Engineer: The target is an AbrB family transcriptional regulator from Rhizobiaceae, possibly just one domain of it: MQKQVIEFGGEPVGIVIPDQDRLKFIAVKFHVIDLDEQRFDTPDDVRSAIRDLVRARNAAPSAHV

The starting design is an 80-residue minibinder: SEESAEDVSDEEIYEMQRKYLKSEIKAFKKNKNISKEDLERFAEFLEQMLDRIKDYKGDFSEVEKLAKELLKLVKKKLKA

Structure prediction before any mutation:
């Protein structure tokens, strides 16, 4: 696996890069910073984690960028 | 479509960062509402971005300039 852009809601939010036998997420936008440098098995797992992060943020409205 | 055949270029990463930073600078100049804790984390995020672009190939000078400008706005807001 080479580097791949991760989009959410039609907007690019970060990239995944190979990290041994998994993928490492590198955040480009601050609103996904909590996932920065986390490891995932697939790009779909990253998108699922972003979805969960956004849902959690909406349920607890804090000032996140 | 071909997930295994394509590699994201450093130029594509550059454009993502450039577009994002311009948007954030505009938001901060319009008095973006953000907590002090998130401002501190945002400053760290920008410093990490500045460090990461040193490892990318190509000319990231505009991204560096925008990131430094935004970091200055963030630090000014932390002082206020």

How does it sit?

Analyst: Every structure and binding effect here is a prediction, and none of these binders has been made or tested. The binder's V8, in a loop, forms a backbone hydrogen bond with target K3, while binder D10 makes a salt bridge to that lysine. From helix 2, binder I13, M16 and Y20 cover a surface that includes target I15 and V28. Helix 3 sets binder F42 and F45 against target F30, with R41 and R52 reaching acidic target residues nearby.

Engineer: Binder Q17, in helix 2, only grazes target V28. What does Q17Y do?

Analyst: The variant ranks higher and becomes the baseline. The tyrosine packs against V28, and its broad ring probably covers that nonpolar side chain better than a flexible, polar glutamine can.

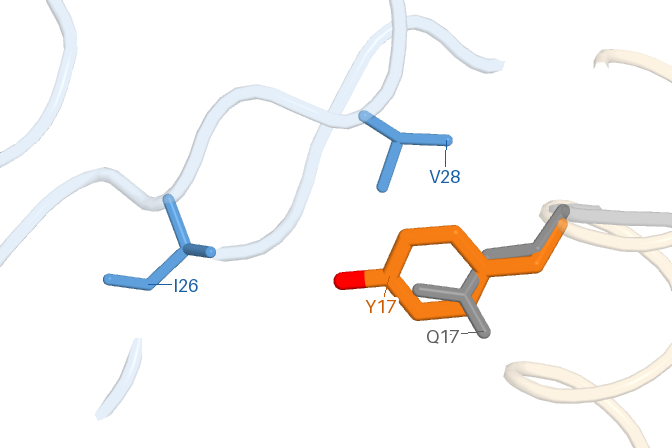
Q17Y near target I26 and V28, with the old side chain gray, the new one orange and target residues blue. Dashes in these pictures mark polar contacts in a single prediction; the description keeps to bonds found in a majority of the models.

Engineer: What about E3Y? That glutamate in the binder's first helix has no lasting contact with the target.

Analyst: The ranking is essentially unchanged, so the baseline stays. Tyrosine finds no steady partner either, which may be why the swap matters so little.

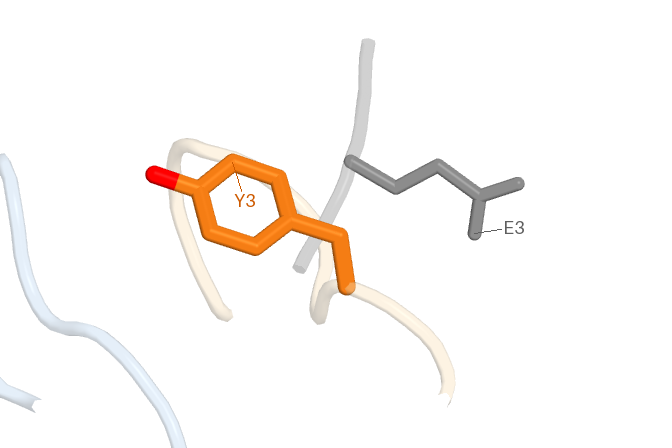
E3Y, with the old binder overlaid on the new pose and no target residue near enough to draw.

Engineer: Binder Q48, in helix 3, hydrogen-bonds to target E37. How does Q48D fare?

Analyst: Predicted affinity is about the same, and the edit isn't kept. The shorter, negatively charged aspartate loses the bond, suggesting that it contributes little.

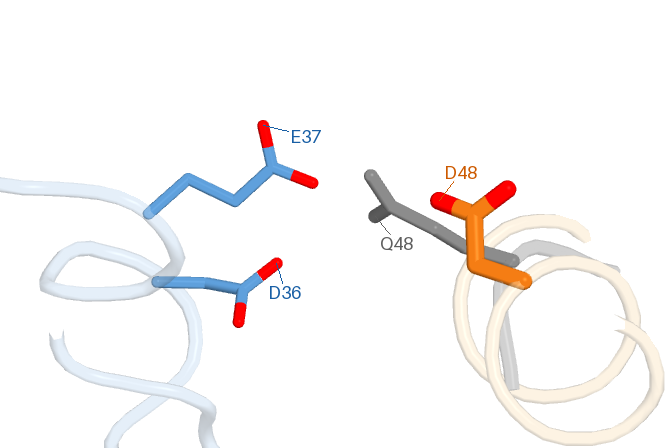
Q48D beside target D36 and E37.

Engineer: E6G removes a helix 1 side chain from the binder, at a residue that brushes target Q2, K3 and Q4. What happens?

Analyst: The predicted effect is neutral, and E6 stays. Glycine still skims Q2 and K3, so there was apparently little to lose.

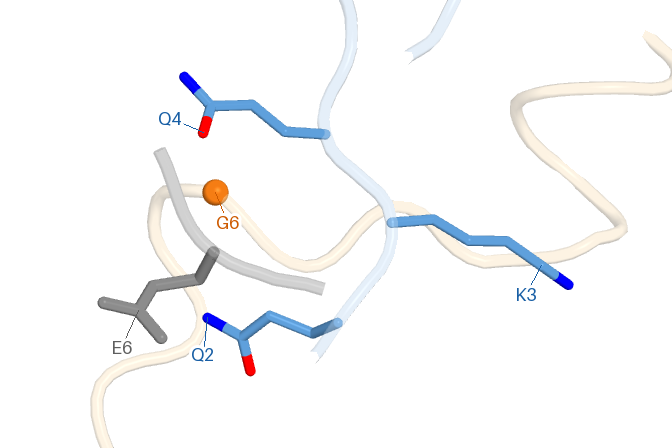
E6G with target Q2, K3 and Q4.

Engineer: Binder F42, in helix 3, rests on target F30. And with F42Y?

Analyst: It ranks level with the baseline, which stands. Tyrosine keeps the F30 contact, and binder D38 also settles against that ring. The added hydroxyl seems tolerated but brings no evident gain.

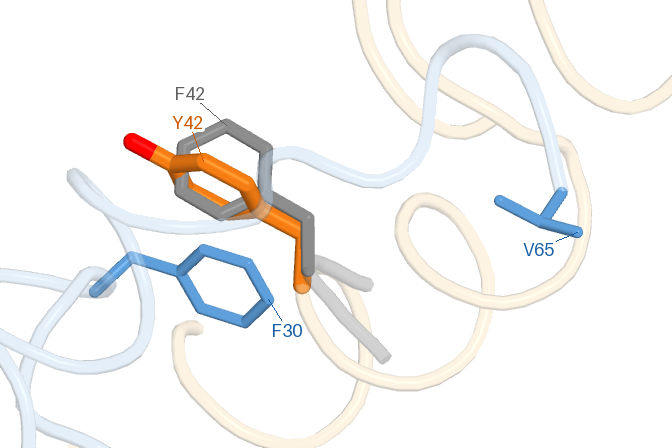
F42Y with target F30 and V65.

Engineer: Besides its backbone bond to target K3, the binder's loop residue V8 packs against target K3, Q4 and V5. What does V8P give?

Analyst: Little change in rank, and valine is retained. Proline, which has no backbone NH to donate, makes no steady target contact, and binder E12 ends up near the like-charged target E7. The contacts don't explain why this costs so little.

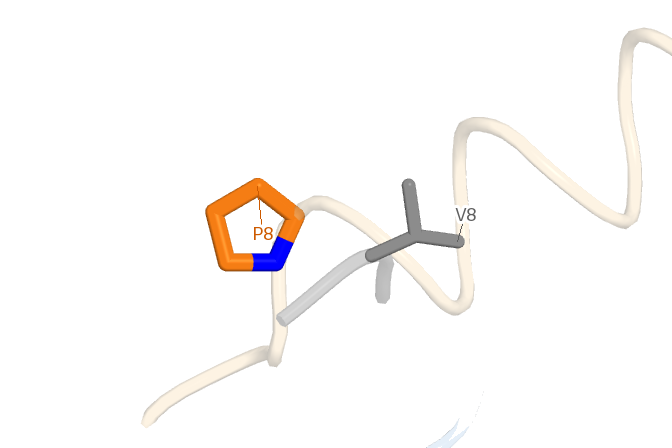
V8P, with the old binder superimposed on the new pose and no target residue within drawing range.

Engineer: Take E6G, D38K and F42V together. In the binder, E6 skims target Q2 through Q4, D38 in helix 3 lightly touches target F30 and H64, and F42 packs on F30.

Analyst: The combination is computed to be unfavorable and is dropped. Glycine grazes target K3 and Q4, the lysine and valine both lie against F30, and binder Q48 loses its bond to target E37. Since E6G alone is neutral, suspicion falls on the charge reversal or the lost aromatic ring, but neither is isolated.

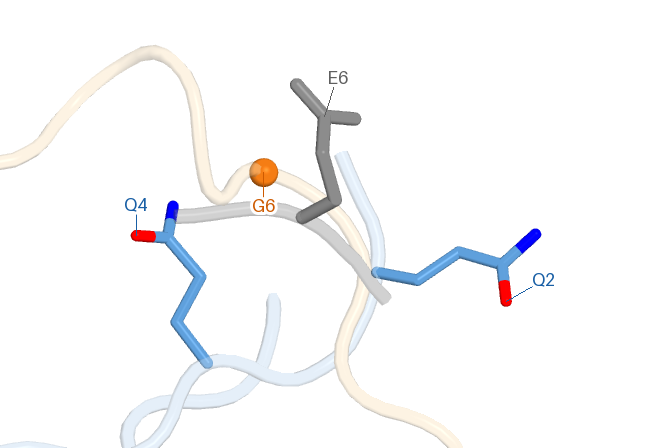
E6G, one of the combined edits, with target Q2 and Q4.

Engineer: The binder's D7 sits in the loop against target Q2. How about D7P?

Analyst: The ranking holds steady, so the baseline does too. Proline also packs against Q2, suggesting that this contact doesn't need a negative charge.

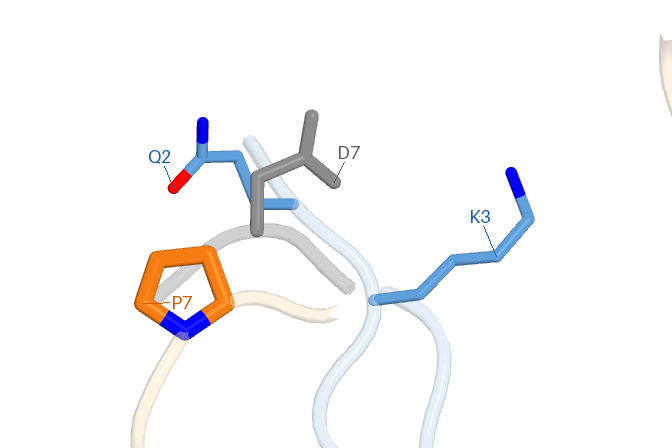
D7P next to target Q2 and K3.

Engineer: Now combine E3Y, D7I and M16I. Binder E3 has no steady partner, D7 touches target Q2, and M16 spreads from helix 2 across target V5, P12, G14, I15 and V28.

Analyst: Predicted affinity is higher, and all three edits enter the baseline. Binder Y3 remains unengaged, I7 grazes target Q2 through Q4, and I16 packs on just P12 and V28. Binder E6 gains a backbone hydrogen bond with target V5 and binder D38 meets target F30, while binder Q48 lets go of target E37. The stiffer isoleucine at 16 may let the neighboring backbone settle against the target's strand, though no single edit can take the credit.

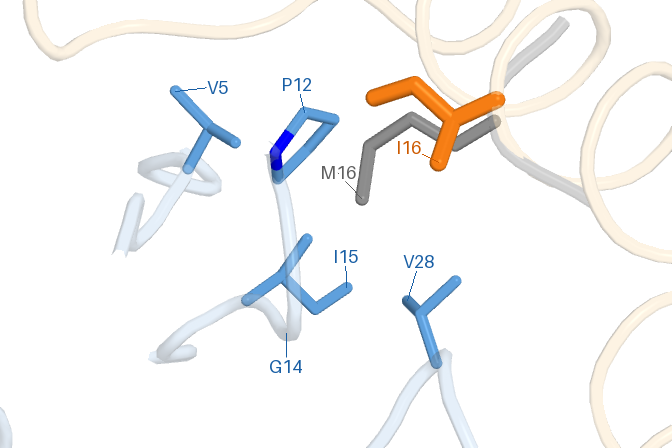
M16I, one of the combined edits, with target V5, P12, G14, I15 and V28.

Engineer: With binder I16 against target P12 and V28, what does I16V do?

Analyst: The predicted effect is negative, so isoleucine stays. Valine reaches the same partners, but with one carbon fewer it probably fills the space less snugly.

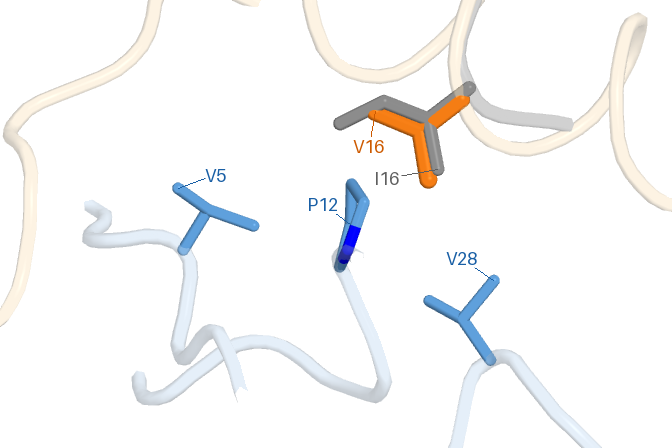
I16V among target V5, P12 and V28.

Engineer: Consider E6D, F42Q and Y56V. Binder E6 has its backbone bond to target V5, F42 rests on target F30, and Y56, in a loop, packs against target K3.

Analyst: This variant ranks far lower and is discarded. Its pose is too uncertain for contacts to be read. Removing two aromatic rings from the interface is a plausible cause, but the edits can't be separated.

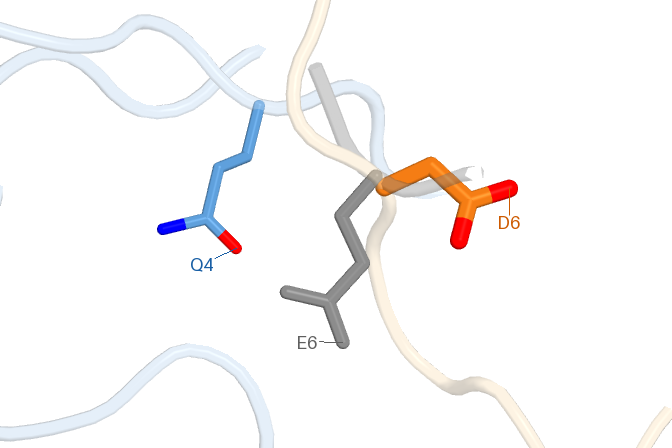
E6D, one of the combined edits, near target Q4.

Engineer: Binder F45, in helix 3, nestles against target V28, K29, F30 and I33. What is the effect of F45Y?

Analyst: It is computed to be strongly unfavorable, and phenylalanine stays. Tyrosine still packs on V28, F30 and I33 and hydrogen-bonds to the V28 backbone, but loses K29. Binder S1 also gains a bond to target D44. The largely nonpolar pocket probably accommodates the hydroxyl poorly, even with a bonding partner available.

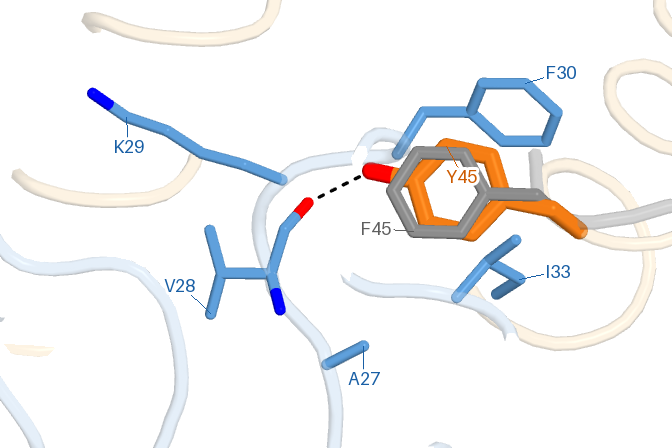
F45Y amid target A27, V28, K29, F30 and I33.

Engineer: And F45L, replacing that same ring with leucine?

Analyst: Predicted affinity is much lower, leaving the baseline as it is. Leucine touches only target A27 and I33. Elsewhere, binder E2 forms a backbone bond with target G9, and binder Y3 meets target I6 and R47, without making up the loss. Together, the two substitutions suggest that the pocket needs phenylalanine's shape as well as its nonpolar character.

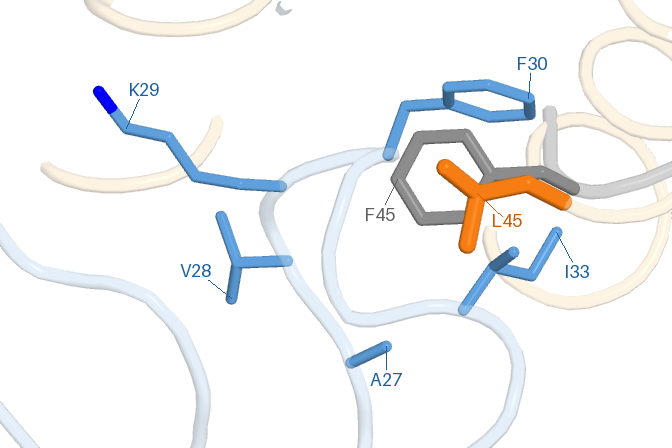
F45L with target A27, V28, K29, F30 and I33.

Engineer: Binder Y20, in helix 2, packs on target V28 and K29 and hydrogen-bonds to the target's F30 backbone. What about Y20H?

Analyst: It ranks about the same and isn't adopted. Histidine keeps the packing and bonds to the V28 backbone instead. Binder I16, E24 and R52 gain packing with target V5, V65 and E37 respectively, while binder D38 leaves F30. Either polar ring seems able to serve here.

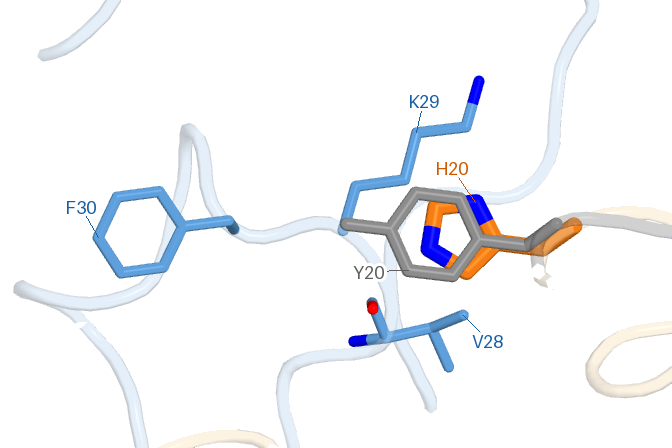
Y20H alongside target V28, K29 and F30.

Engineer: Binder R52, in helix 3, packs on target I26 and forms salt bridges with target D36 and E37. How does R52K compare?

Analyst: The predicted effect is positive, making this the new baseline. Lysine keeps the salt bridges and packs against E37 in place of I26. Its compact charged tip may fit the acidic pair better than arginine's broad one.

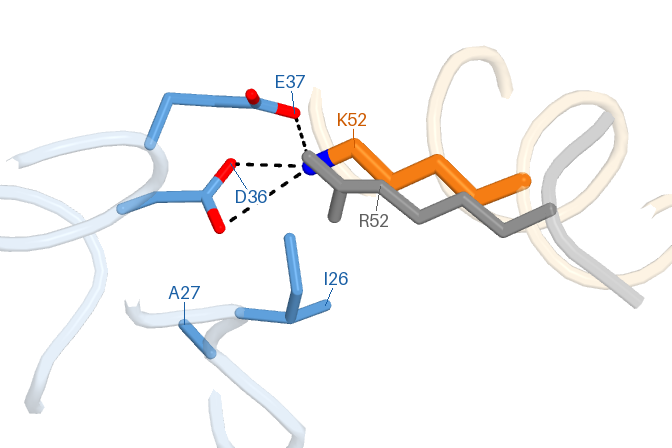
R52K with target I26, A27, D36 and E37.

Engineer: What about E6G, I16M and R41G together? Binder E6 bonds to the target's V5 backbone, I16 contacts target P12 and V28, and R41 in helix 3 packs on target F30 while forming a salt bridge with target D34.

Analyst: The variant ranks far lower, and none of its edits is kept. Methionine regains its broad contacts, but binder G6 loses the backbone bond, G41 hardly reaches F30 and has no salt bridge, and binder D38 comes off F30. Losing the arginine and putting flexible glycines into helices could both hurt, though the blame can't be assigned.

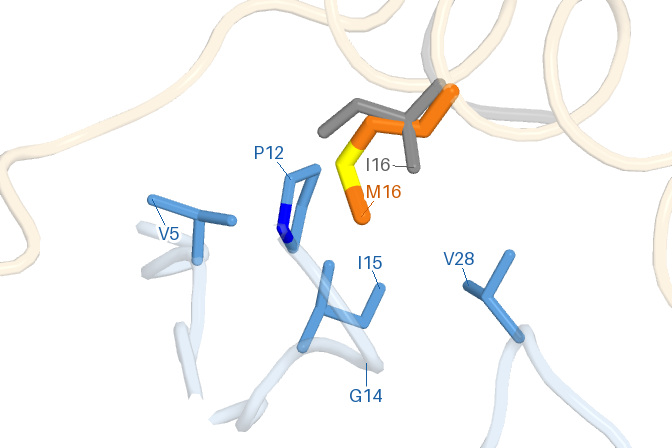
I16M, one of the combined edits, with target V5, P12, G14, I15 and V28.

Engineer: Which design is best overall?

Analyst: The one carrying E3Y, D7I, M16I, Q17Y and R52K. It ranks far higher than the start and has a confidently predicted interface.

Its sequence is: SEYSAEIVSDEEIYEIYRKYLKSEIKAFKKNKNISKEDLERFAEFLEQMLDKIKDYKGDFSEVEKLAKELLKLVKKKLKA

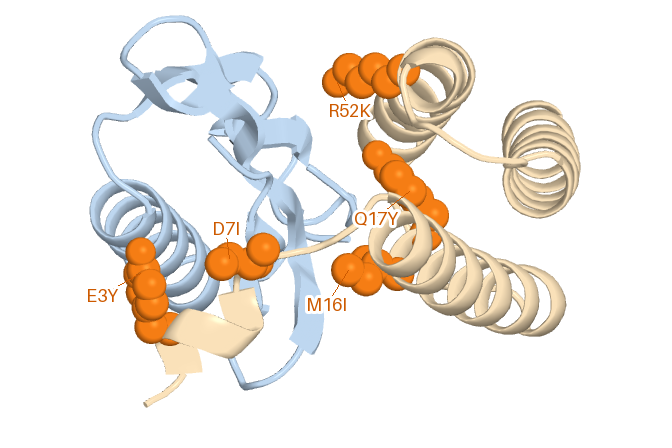
The final complex, with the target pale blue, the binder pale orange and side chains that differ from the start as orange spheres.

Engineer: So what does this target want from a binder?

Analyst: The predictions favor close nonpolar packing around target V28, F30 and I33. The clearest preference is phenylalanine at binder position 45, where both tyrosine and leucine are costly. Target V28 is also well served by tyrosine at binder 17 and by isoleucine over valine at 16. Binder 20 accepts tyrosine or histidine, and 42 accepts phenylalanine or tyrosine.

Beside that patch, the predictions favor positive charge facing the target's acids: lysine at binder 52 for D36 and E37 and, less certainly, arginine at 41 for D34. Backbone bonds from binder 6 and 8 line the target's first strand, although single edits at 3, 6, 7 and 8 hardly shift the ranking. Avoid changing F45 or shrinking I16, and be wary of stripping the large side chains at binder 41, 42 and 56, though that evidence comes only from combined edits.